The binder covers a surface of β-strands on its target, a regulator of ribonuclease activity B domain-containing protein, and reaches the loops and a helix at its margins. Acidic, basic and aromatic side chains mingle there with exposed backbone.

Target sequence: MSKVIAALLDTSYQDTQLLISNDEKGDNFSEFRAVDFTLYAKTREKGELAAGFINDNNYGKATYEDVENNHRIKVVINMPTTQNILCSVSGLMTCLAALYDLQYDGWGCVLQTNE

Starting binder, a 122-residue nanobody: EVQVVESGGGLVQPGGSLRLSCAASGFSFSGYGVWVGWYRQAPGNQHERVAIIFSRGLTNYPDSVKGRFTISRDNAKNTGYLQMNSLKSEDTAVYYCATLVSLGGGLEEVYWGQGTQVTVSS

Backbone model:
């Protein structure tokens, strides 16, 4: 199995498990909210390059930061978390990680419950 | 309040093993963006990272400990672990647990424990 296909399958599984958990907590998937996607690079140069690519192509608002020698890229997107939209964006992050030799570490958001 | 407390340090002979624990309170390891790392500092040296585990389970180790140290986490118990095998005298140091916690709204903070002494001596 290709390394990228395996990563996409794993991402899809992890996304679905998190969505199930959020649903059990009453999240309204259709509400727009800030969703944070987290990736790590092996070097500052690679991290800044990848963040620049994401920003230049309007995939989201990407910020690079060195956090205790971890080269973190945080991508923030104001979006709903319906399954097809969330999994498509998370799949994009998985593919970008493969292209830039990054580690994709998932996503999170503040839940949008009643009201 | 967020607290991180290490335990499991002690005196051990070369070739021995220790398991360090990193107990967290005031936040959940099950949150997104949480990583747990182990750092050590010997007298007269700068600290070095000896293990890290990210929220989706990927791990990383420097060559000096690779194959001998294993980091893990138990999100249900809110605890991280460092299994140290085949210990050498050069592993003698104070070991610190650090964790990155997402505070929401794009904010995050690193929390450090107080350290636990590991001494490897014959």
């Amino acid at each position: 199995m290709s390394k990228v296909i395996a990563a996409l399958l794993d991402t899809s599984y992890q996304d679905t498990q998190l969505l199930i958990s959020n649903d059990e907590k009453g999240d309204n998937f259709s509400e727009f909210r800030a969703v944070d996607f987290t990736l790590y690079a092996k070097t500052r140069e690679k991290g800044e390059l990848a963040a620049g690519f994401i920003n230049d192509n309007n995939y989201g608002k990407a910020t690079y930061e060195d956090v205790e020698n971890n080269h973190r890229i945080k991508v923030v997107i104001n979006m709903p978390t319906t399954q097809n939209i969330l999994c498509s964006v998370s799949g994009l992050m998985t593919c970008l990680a493969a292209l830039y030799d990054l580690q994709y570490d998932g996503w999170g958001c503040v839940l949008q419950t009643n009201e | 309040e967020v607290q991180v407390v290490e335990s499991g340090g002690g005196l051990v002979q070369p070739g021995g093993s220790l398991r360090l624990s990193c107990a967290a309170s005031g936040f959940s390891f099950s949150g997104y963006g949480v990583w747990v790392g182990w750092y050590r500092q010997a007298p007269g040296n700068q600290h070095e990272r000896v293990a890290i585990i990210f929220s989706r389970g990927l791990t990383n180790y420097p060559d000096s400990v690779k194959g001998r140290f294993t980091i893990s986490r138990d999100n249900a118990k809110n605890t991280g672990y460092l299994q140290m095998n085949s210990l050498k005298s050069e592993d003698t140091a104070v070991y610190y647990c650090a964790t990155l916690v997402s505070l929401g709204g794009g904010l995050e903070e690193v929390y450090w424990g107080q350290g636990t002494q590991v001494t490897v001596s014959s």

Numbering is sequential along each chain and follows no antibody scheme. Every structure and binding outcome here is computed, not measured.

Initially, the binder's CDR1 loop lies against target D36, E68, W107 and G108, CDR2 meets target D10, Y40 and Q103 to D105, and CDR3 reaches target E68, R72 and K74. Each round mutates the parent sequence, meaning the best design so far, and is compared with it.

## Round 1: Y32W/F54W

What happens to predicted binding if we go with Y32W/F54W?

Result: It gets much weaker, and the parent sequence stays. Binder Y32 in CDR1 rests against target D36, W107 and G108, and binder F54 in CDR2 against target Y40 and Q103. The variant cannot be placed reliably. Tryptophan may be too bulky at either site or both.

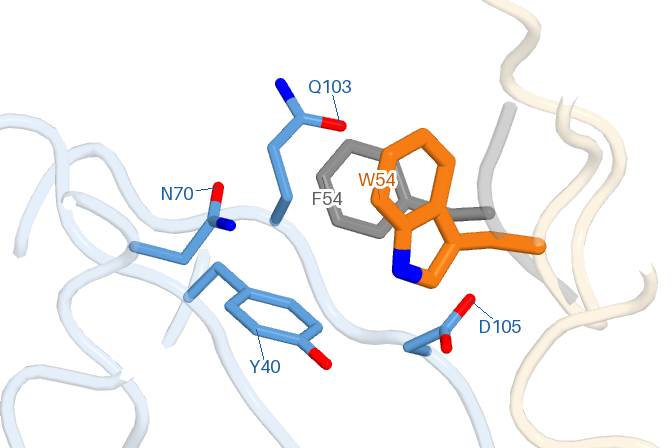
F54W beside target Y40, N70, Q103 and D105, with the old side chain gray, the new one orange and target residues blue. Dashes in these pictures mark polar contacts in a single prediction; the text counts only contacts that most of the models share.

## Round 2: Y32L

Where does Y32L belong: stronger binder, weaker binder, or no change?

Result: A weaker binder is predicted, so Y32 stays. Leucine keeps the contact with target G108 but loses D36 and W107, while binder R56 no longer lies against target Y104. A flat ring probably covers this patch better than a smaller, branched side chain.

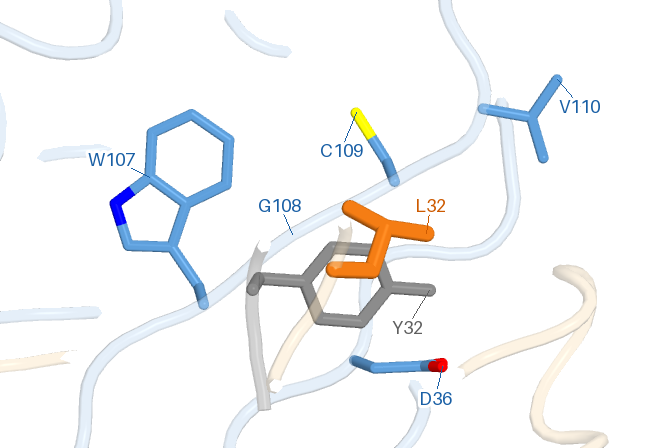
Y32L with target D36 and W107 to V110.

## Round 3: G33N/L58S

Does G33N/L58S make the binder less effective?

Result: No, it is predicted to be more effective, and becomes the parent sequence. In CDR1, G33 has no steady contact, whereas N33 hydrogen-bonds to target Y40. In CDR2, S58 keeps leucine's contact with target Q103 and adds a hydrogen bond to it. Binder I52 now meets target N70, though binder R56 loses its hydrogen bond to the target Y104 backbone. Small polar groups seem to suit these polar partners, but neither mutation can be credited alone.

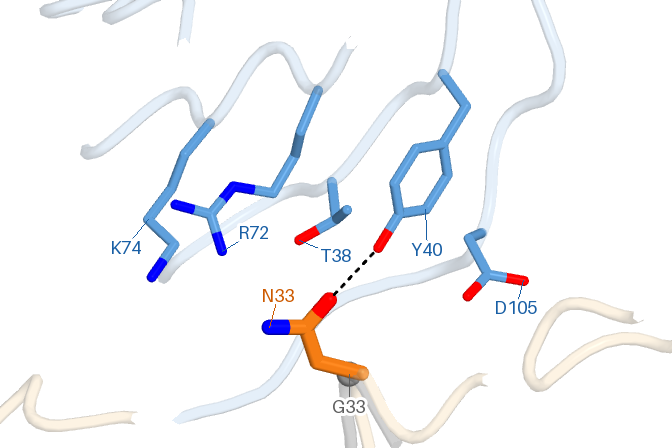
G33N with target T38, Y40, R72, K74 and D105.

## Round 4: R56H/E108Y

Is binding better after R56H/E108Y, or not?

Result: It is predicted to be far worse, and both mutations are dropped. Binder R56 in CDR2 lies against target Q14 and D105, and binder E108 in CDR3 forms salt bridges with target R72 and K74. No dependable binding arrangement emerges for the variant. Losing arginine's reach, glutamate's charge or both could be responsible.

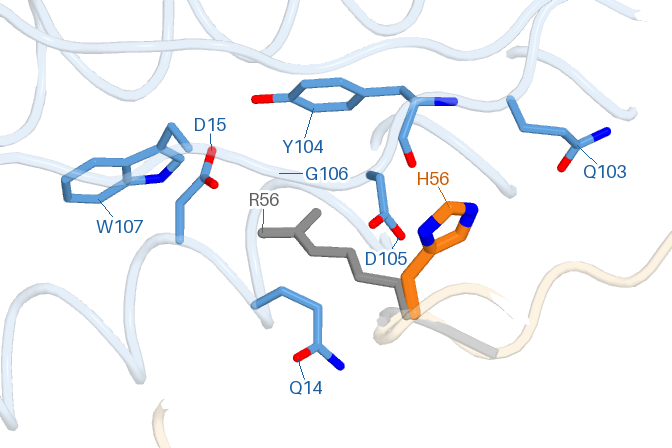
R56H, laid onto the earlier design's pose, with target Q14, D15 and Q103 to W107.

## Round 5: G31E/V110L

Would you expect G31E/V110L to loosen the binder's hold?

Result: No, the modelled hold tightens, and both mutations carry forward. In CDR1, E31 just brushes target K25, where glycine has no steady contact. In CDR3, L110 rests on target E68, as valine does.

The binder also shifts. Its H47 gains a hydrogen bond to target E68, its L100 meets target V67, and its G106 backbone bonds to target D36, while its Y32 leaves target D36 and W107. The gain may come from this reseating, with each mutation's share unknown.

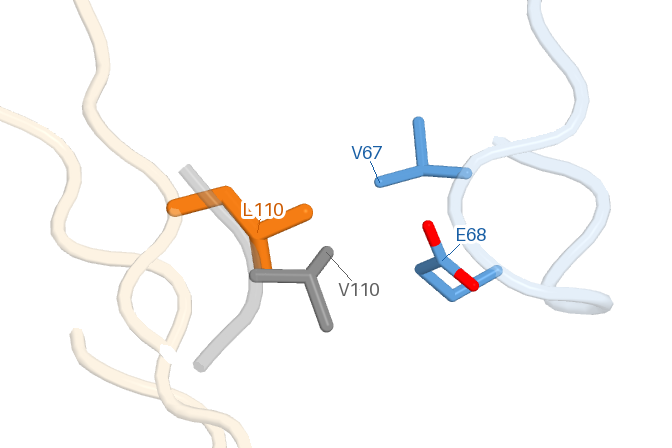
V110L with target V67 and E68.

## Round 6: E108T

Does E108T cost us anything in binding?

Result: Predicted binding roughly holds, and the parent sequence stays. Threonine gives up the salt bridges to target R72 and K74 and only grazes R72, but it also removes a negative charge near target E65. Lost attraction and relieved repulsion may offset each other. Elsewhere, binder W35 gains contact with target Y40 and V67, and binder R56 switches its salt bridge from target D15 to D10.

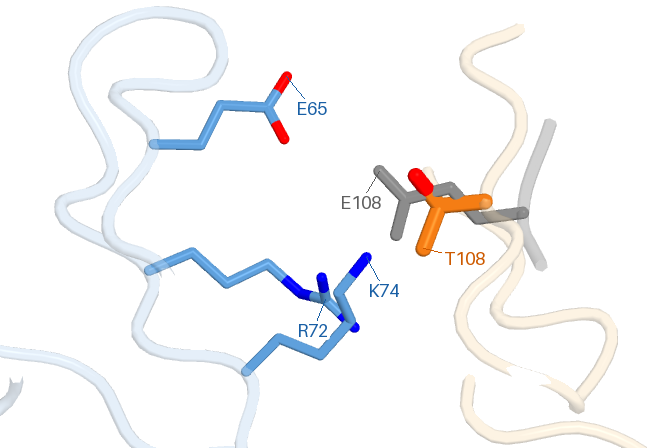
E108T with target E65, R72 and K74.

## Round 7: I52M

What does I52M do to predicted binding?

Result: It improves, and M52 joins the parent sequence. At this CDR2 position, isoleucine now scarcely reaches target N70, whereas methionine settles against it. The longer, flexible side chain probably closes a gap. The gain comes despite binder L100 losing contact with target V67.

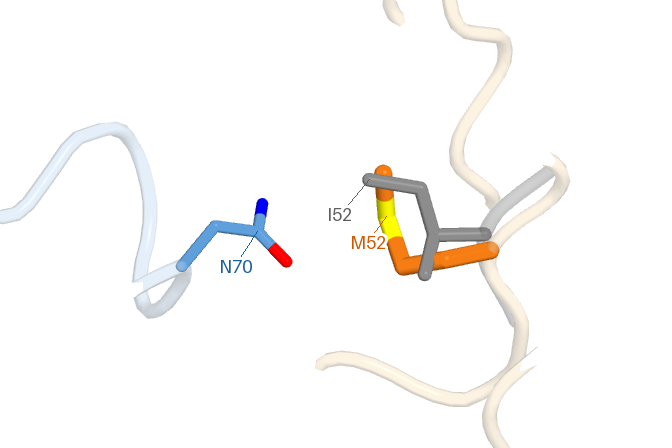
I52M with target N70.

## Round 8: F54R/G105L

Does F54R/G105L give a stronger binder, a weaker one, or no change?

Result: A much weaker one is predicted, and it is discarded. Binder F54 sits against target Y40, N70 and Q103, and the backbone of binder G105 in CDR3 hydrogen-bonds to target D36. The variant's placement is too uncertain to read contacts from. Arginine may replace the ring poorly, or leucine may distort a loop that needs glycine's flexibility.

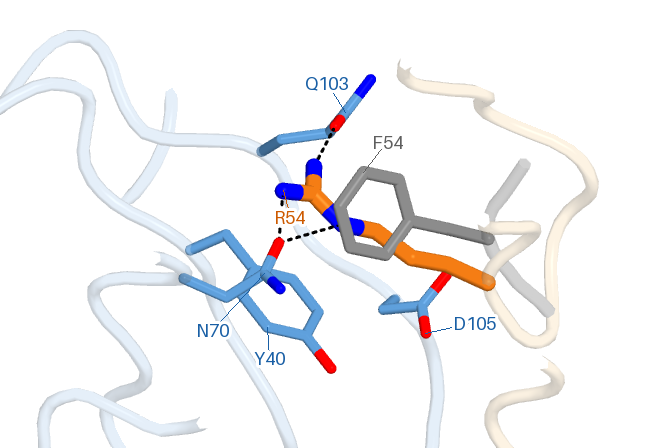
F54R with target Y40, N70, Q103 and D105.

## Round 9: G106L/L110N

Does G106L/L110N render the binder less effective?

Result: Yes, far less effective in the prediction, so the parent sequence stands. Binder G106 bonds through its backbone to target D36, while L106 merely skims target V76. Binder N110 keeps little of leucine's contact with target E68, although binder W35 now meets that residue. Two CDR3 contacts weaken together, and either could explain the drop.

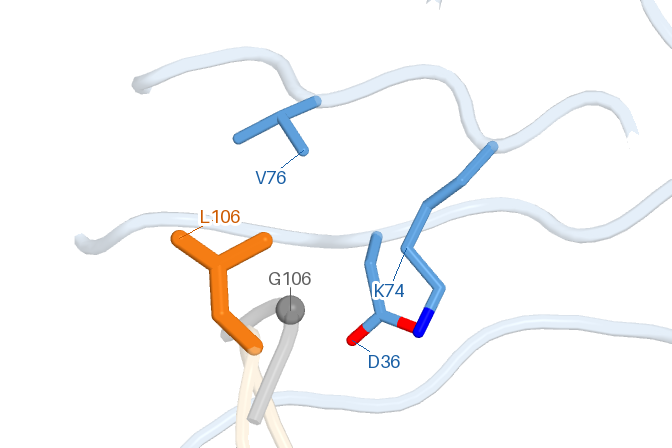
G106L with target D36, K74 and V76.

## Round 10: R56H

Is binding better after R56H alone, or not?

Result: Computed binding is far worse, and R56 stays. Arginine stretches along target Q14, D105 and G106 and forms a salt bridge with target D15. Histidine keeps only the packing and backbone hydrogen bond with D105. Binder N33 also moves its hydrogen bond from the backbone of target W107 to that of D105. Shorter and mostly neutral, histidine seems unable to span from strand to helix.

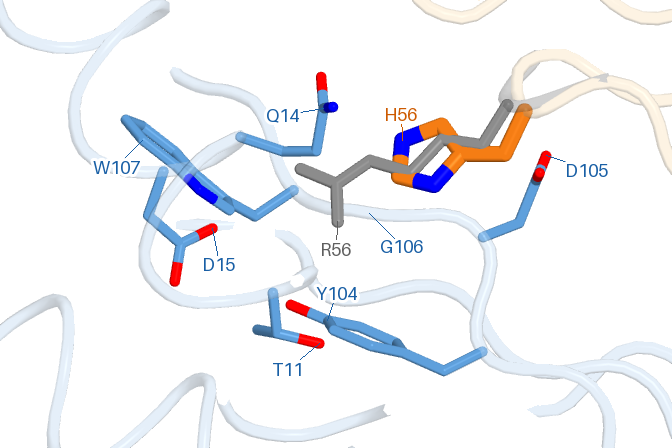
R56H with target T11, Q14, D15 and Y104 to W107.

## Round 11: F54L/R56N

Would you expect F54L/R56N to loosen the hold on the target?

Result: Yes, the predicted hold loosens greatly, and neither mutation is kept. The pair removes the ring facing target Y40, N70 and Q103 and the charge paired with target D15, and no trustworthy complex results. Round 10 suggests that losing arginine could be enough, so the effect of F54L remains open.

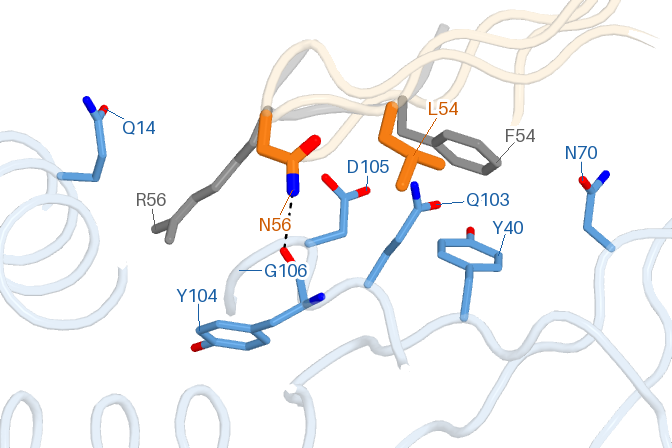
F54L/R56N with target Q14, Y40, N70 and Q103 to G106.

## Round 12: F54Y/S55Y

Does F54Y/S55Y cost any binding?

Result: No real cost or gain is predicted, so the parent sequence remains. Binder Y54 preserves the ring's contacts with target Y40, N70 and Q103 and adds a hydrogen bond to N70. Next door, Y55 keeps serine's backbone hydrogen bond to target D105 and also leans on that residue. Binder R56 loses contact with target G106, perhaps cancelling these additions.

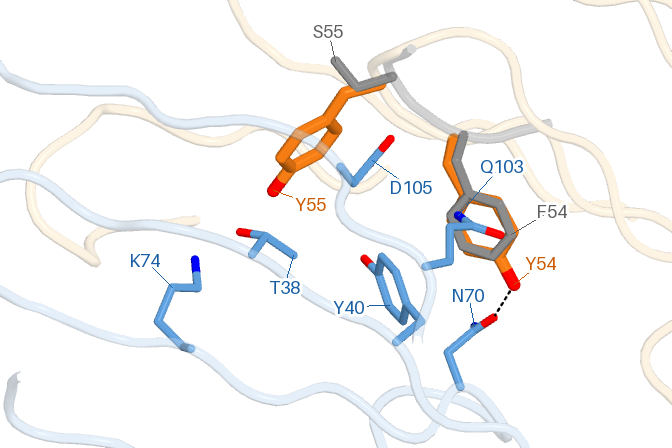
F54Y/S55Y with target T38, Y40, N70, K74, Q103 and D105.

## Round 13: N33G/G104Y

What happens to predicted binding with N33G/G104Y?

Result: It gets weaker, and the pair is dropped. Returning binder position 33 to glycine removes its hydrogen bond to the target W107 backbone. In CDR3, G104 lightly touches target D36 and G108 to V110, but tyrosine finds no steady partner. Binder Y32 gains contact with target D36 and G108, while binder R56 loses its salt bridge to target D15. The lost polar interactions plausibly outweigh the new packing.

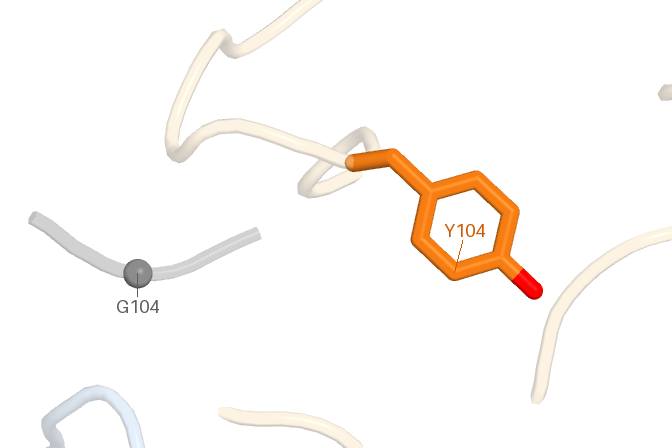
G104Y, with the old binder laid onto the new pose and no target residue close enough to draw.

## Round 14: N33L/S58G

How would you sort N33L/S58G: stronger, weaker, or unchanged?

Result: Weaker, by prediction, leaving the parent sequence in place. Binder L33 lies against target W107 but cannot make asparagine's side-chain hydrogen bond to its backbone. Binder G58 retains only a trace of serine's contact with target Q103. Either loss may matter.

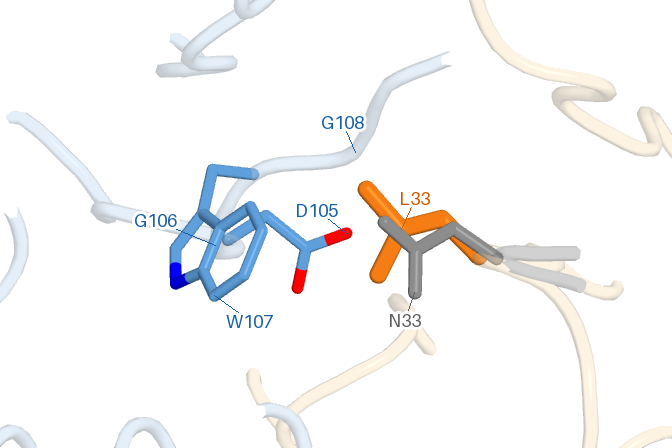
N33L with target D105 to G108.

## Round 15: N33F/G104W

Does N33F/G104W leave the binder less effective?

Result: Yes, it is predicted to be far less effective and is set aside. Binder F33 loses the bond to target W107 and only grazes target T38 and D105. Binder W104 makes fuller contact than glycine, covering target D36 and W107 to C109. However, the backbone of binder G106 lets go of target D36, and binder R56 leaves target G106 and trades target D15 for D10. The added bulk may displace interactions worth more than it supplies.

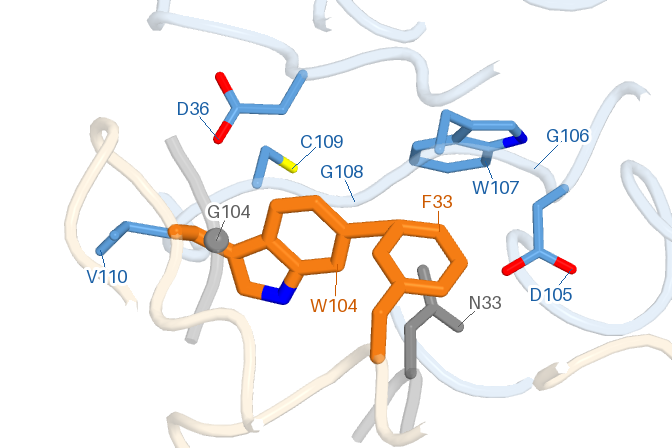
N33F/G104W with target D36 and D105 to V110.

## Round 16: R56T

Is binding any better after R56T?

Result: No, it is predicted to be far worse, and arginine stays. Threonine touches only target D105, giving up target Q14, G106 and the D15 salt bridge. The backbone hydrogen bonds from binder positions 55 and 56 to D105 disappear, and binder F54 exchanges target N70 for D105. As with histidine, lost length and charge are the likely cause.

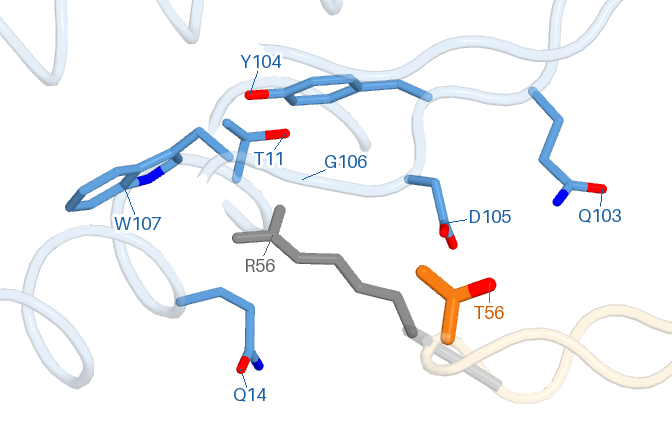
R56T with target T11, Q14 and Q103 to W107.

## What this target wants

The best design is that of round 7. It carries G31E/G33N/I52M/L58S/V110L and is predicted to bind far better than the start, with a confidently modelled interface.

Final sequence: EVQVVESGGGLVQPGGSLRLSCAASGFSFSEYNVWVGWYRQAPGNQHERVAMIFSRGSTNYPDSVKGRFTISRDNAKNTGYLQMNSLKSEDTAVYYCATLVSLGGGLEELYWGQGTQVTVSS

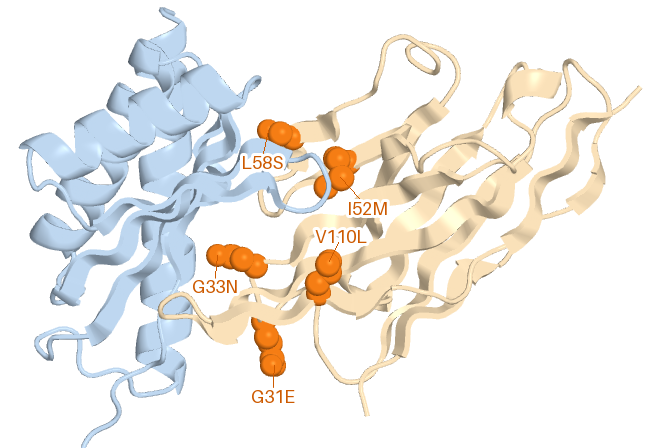
The whole final complex, with the target pale blue, the binder pale orange and side chains that differ from the start as orange spheres.

The predictions favor a CDR2 anchored by a long, positive arginine at 56, which links the target's D105 strand to helix residues Q14 and D15. Nearby they favor methionine at binder position 52 against target N70, and a single aromatic ring at 54 against target Y40, N70 and Q103. Small polar residues appear to suit binder positions 33 and 58, with asparagine bonding to the target W107 backbone and serine meeting target Q103. The evidence for 33, 54 and 58 comes only from paired mutations.

In CDR3, also on paired evidence, the predictions favor glycines at 105 and 106, whose backbones bond to target D36, and leucine at 110 against target E68. Binder framework residues Y39, R49 and W112 engage target E68 to N70 but are untested. The salt bridges of binder E108 appear dispensable.

The changes to avoid are shortening R56, exchanging Y32 for leucine in the starting pose, and the combinations that remove N33's hydrogen bond or put bulky side chains on binder glycines 104 to 106.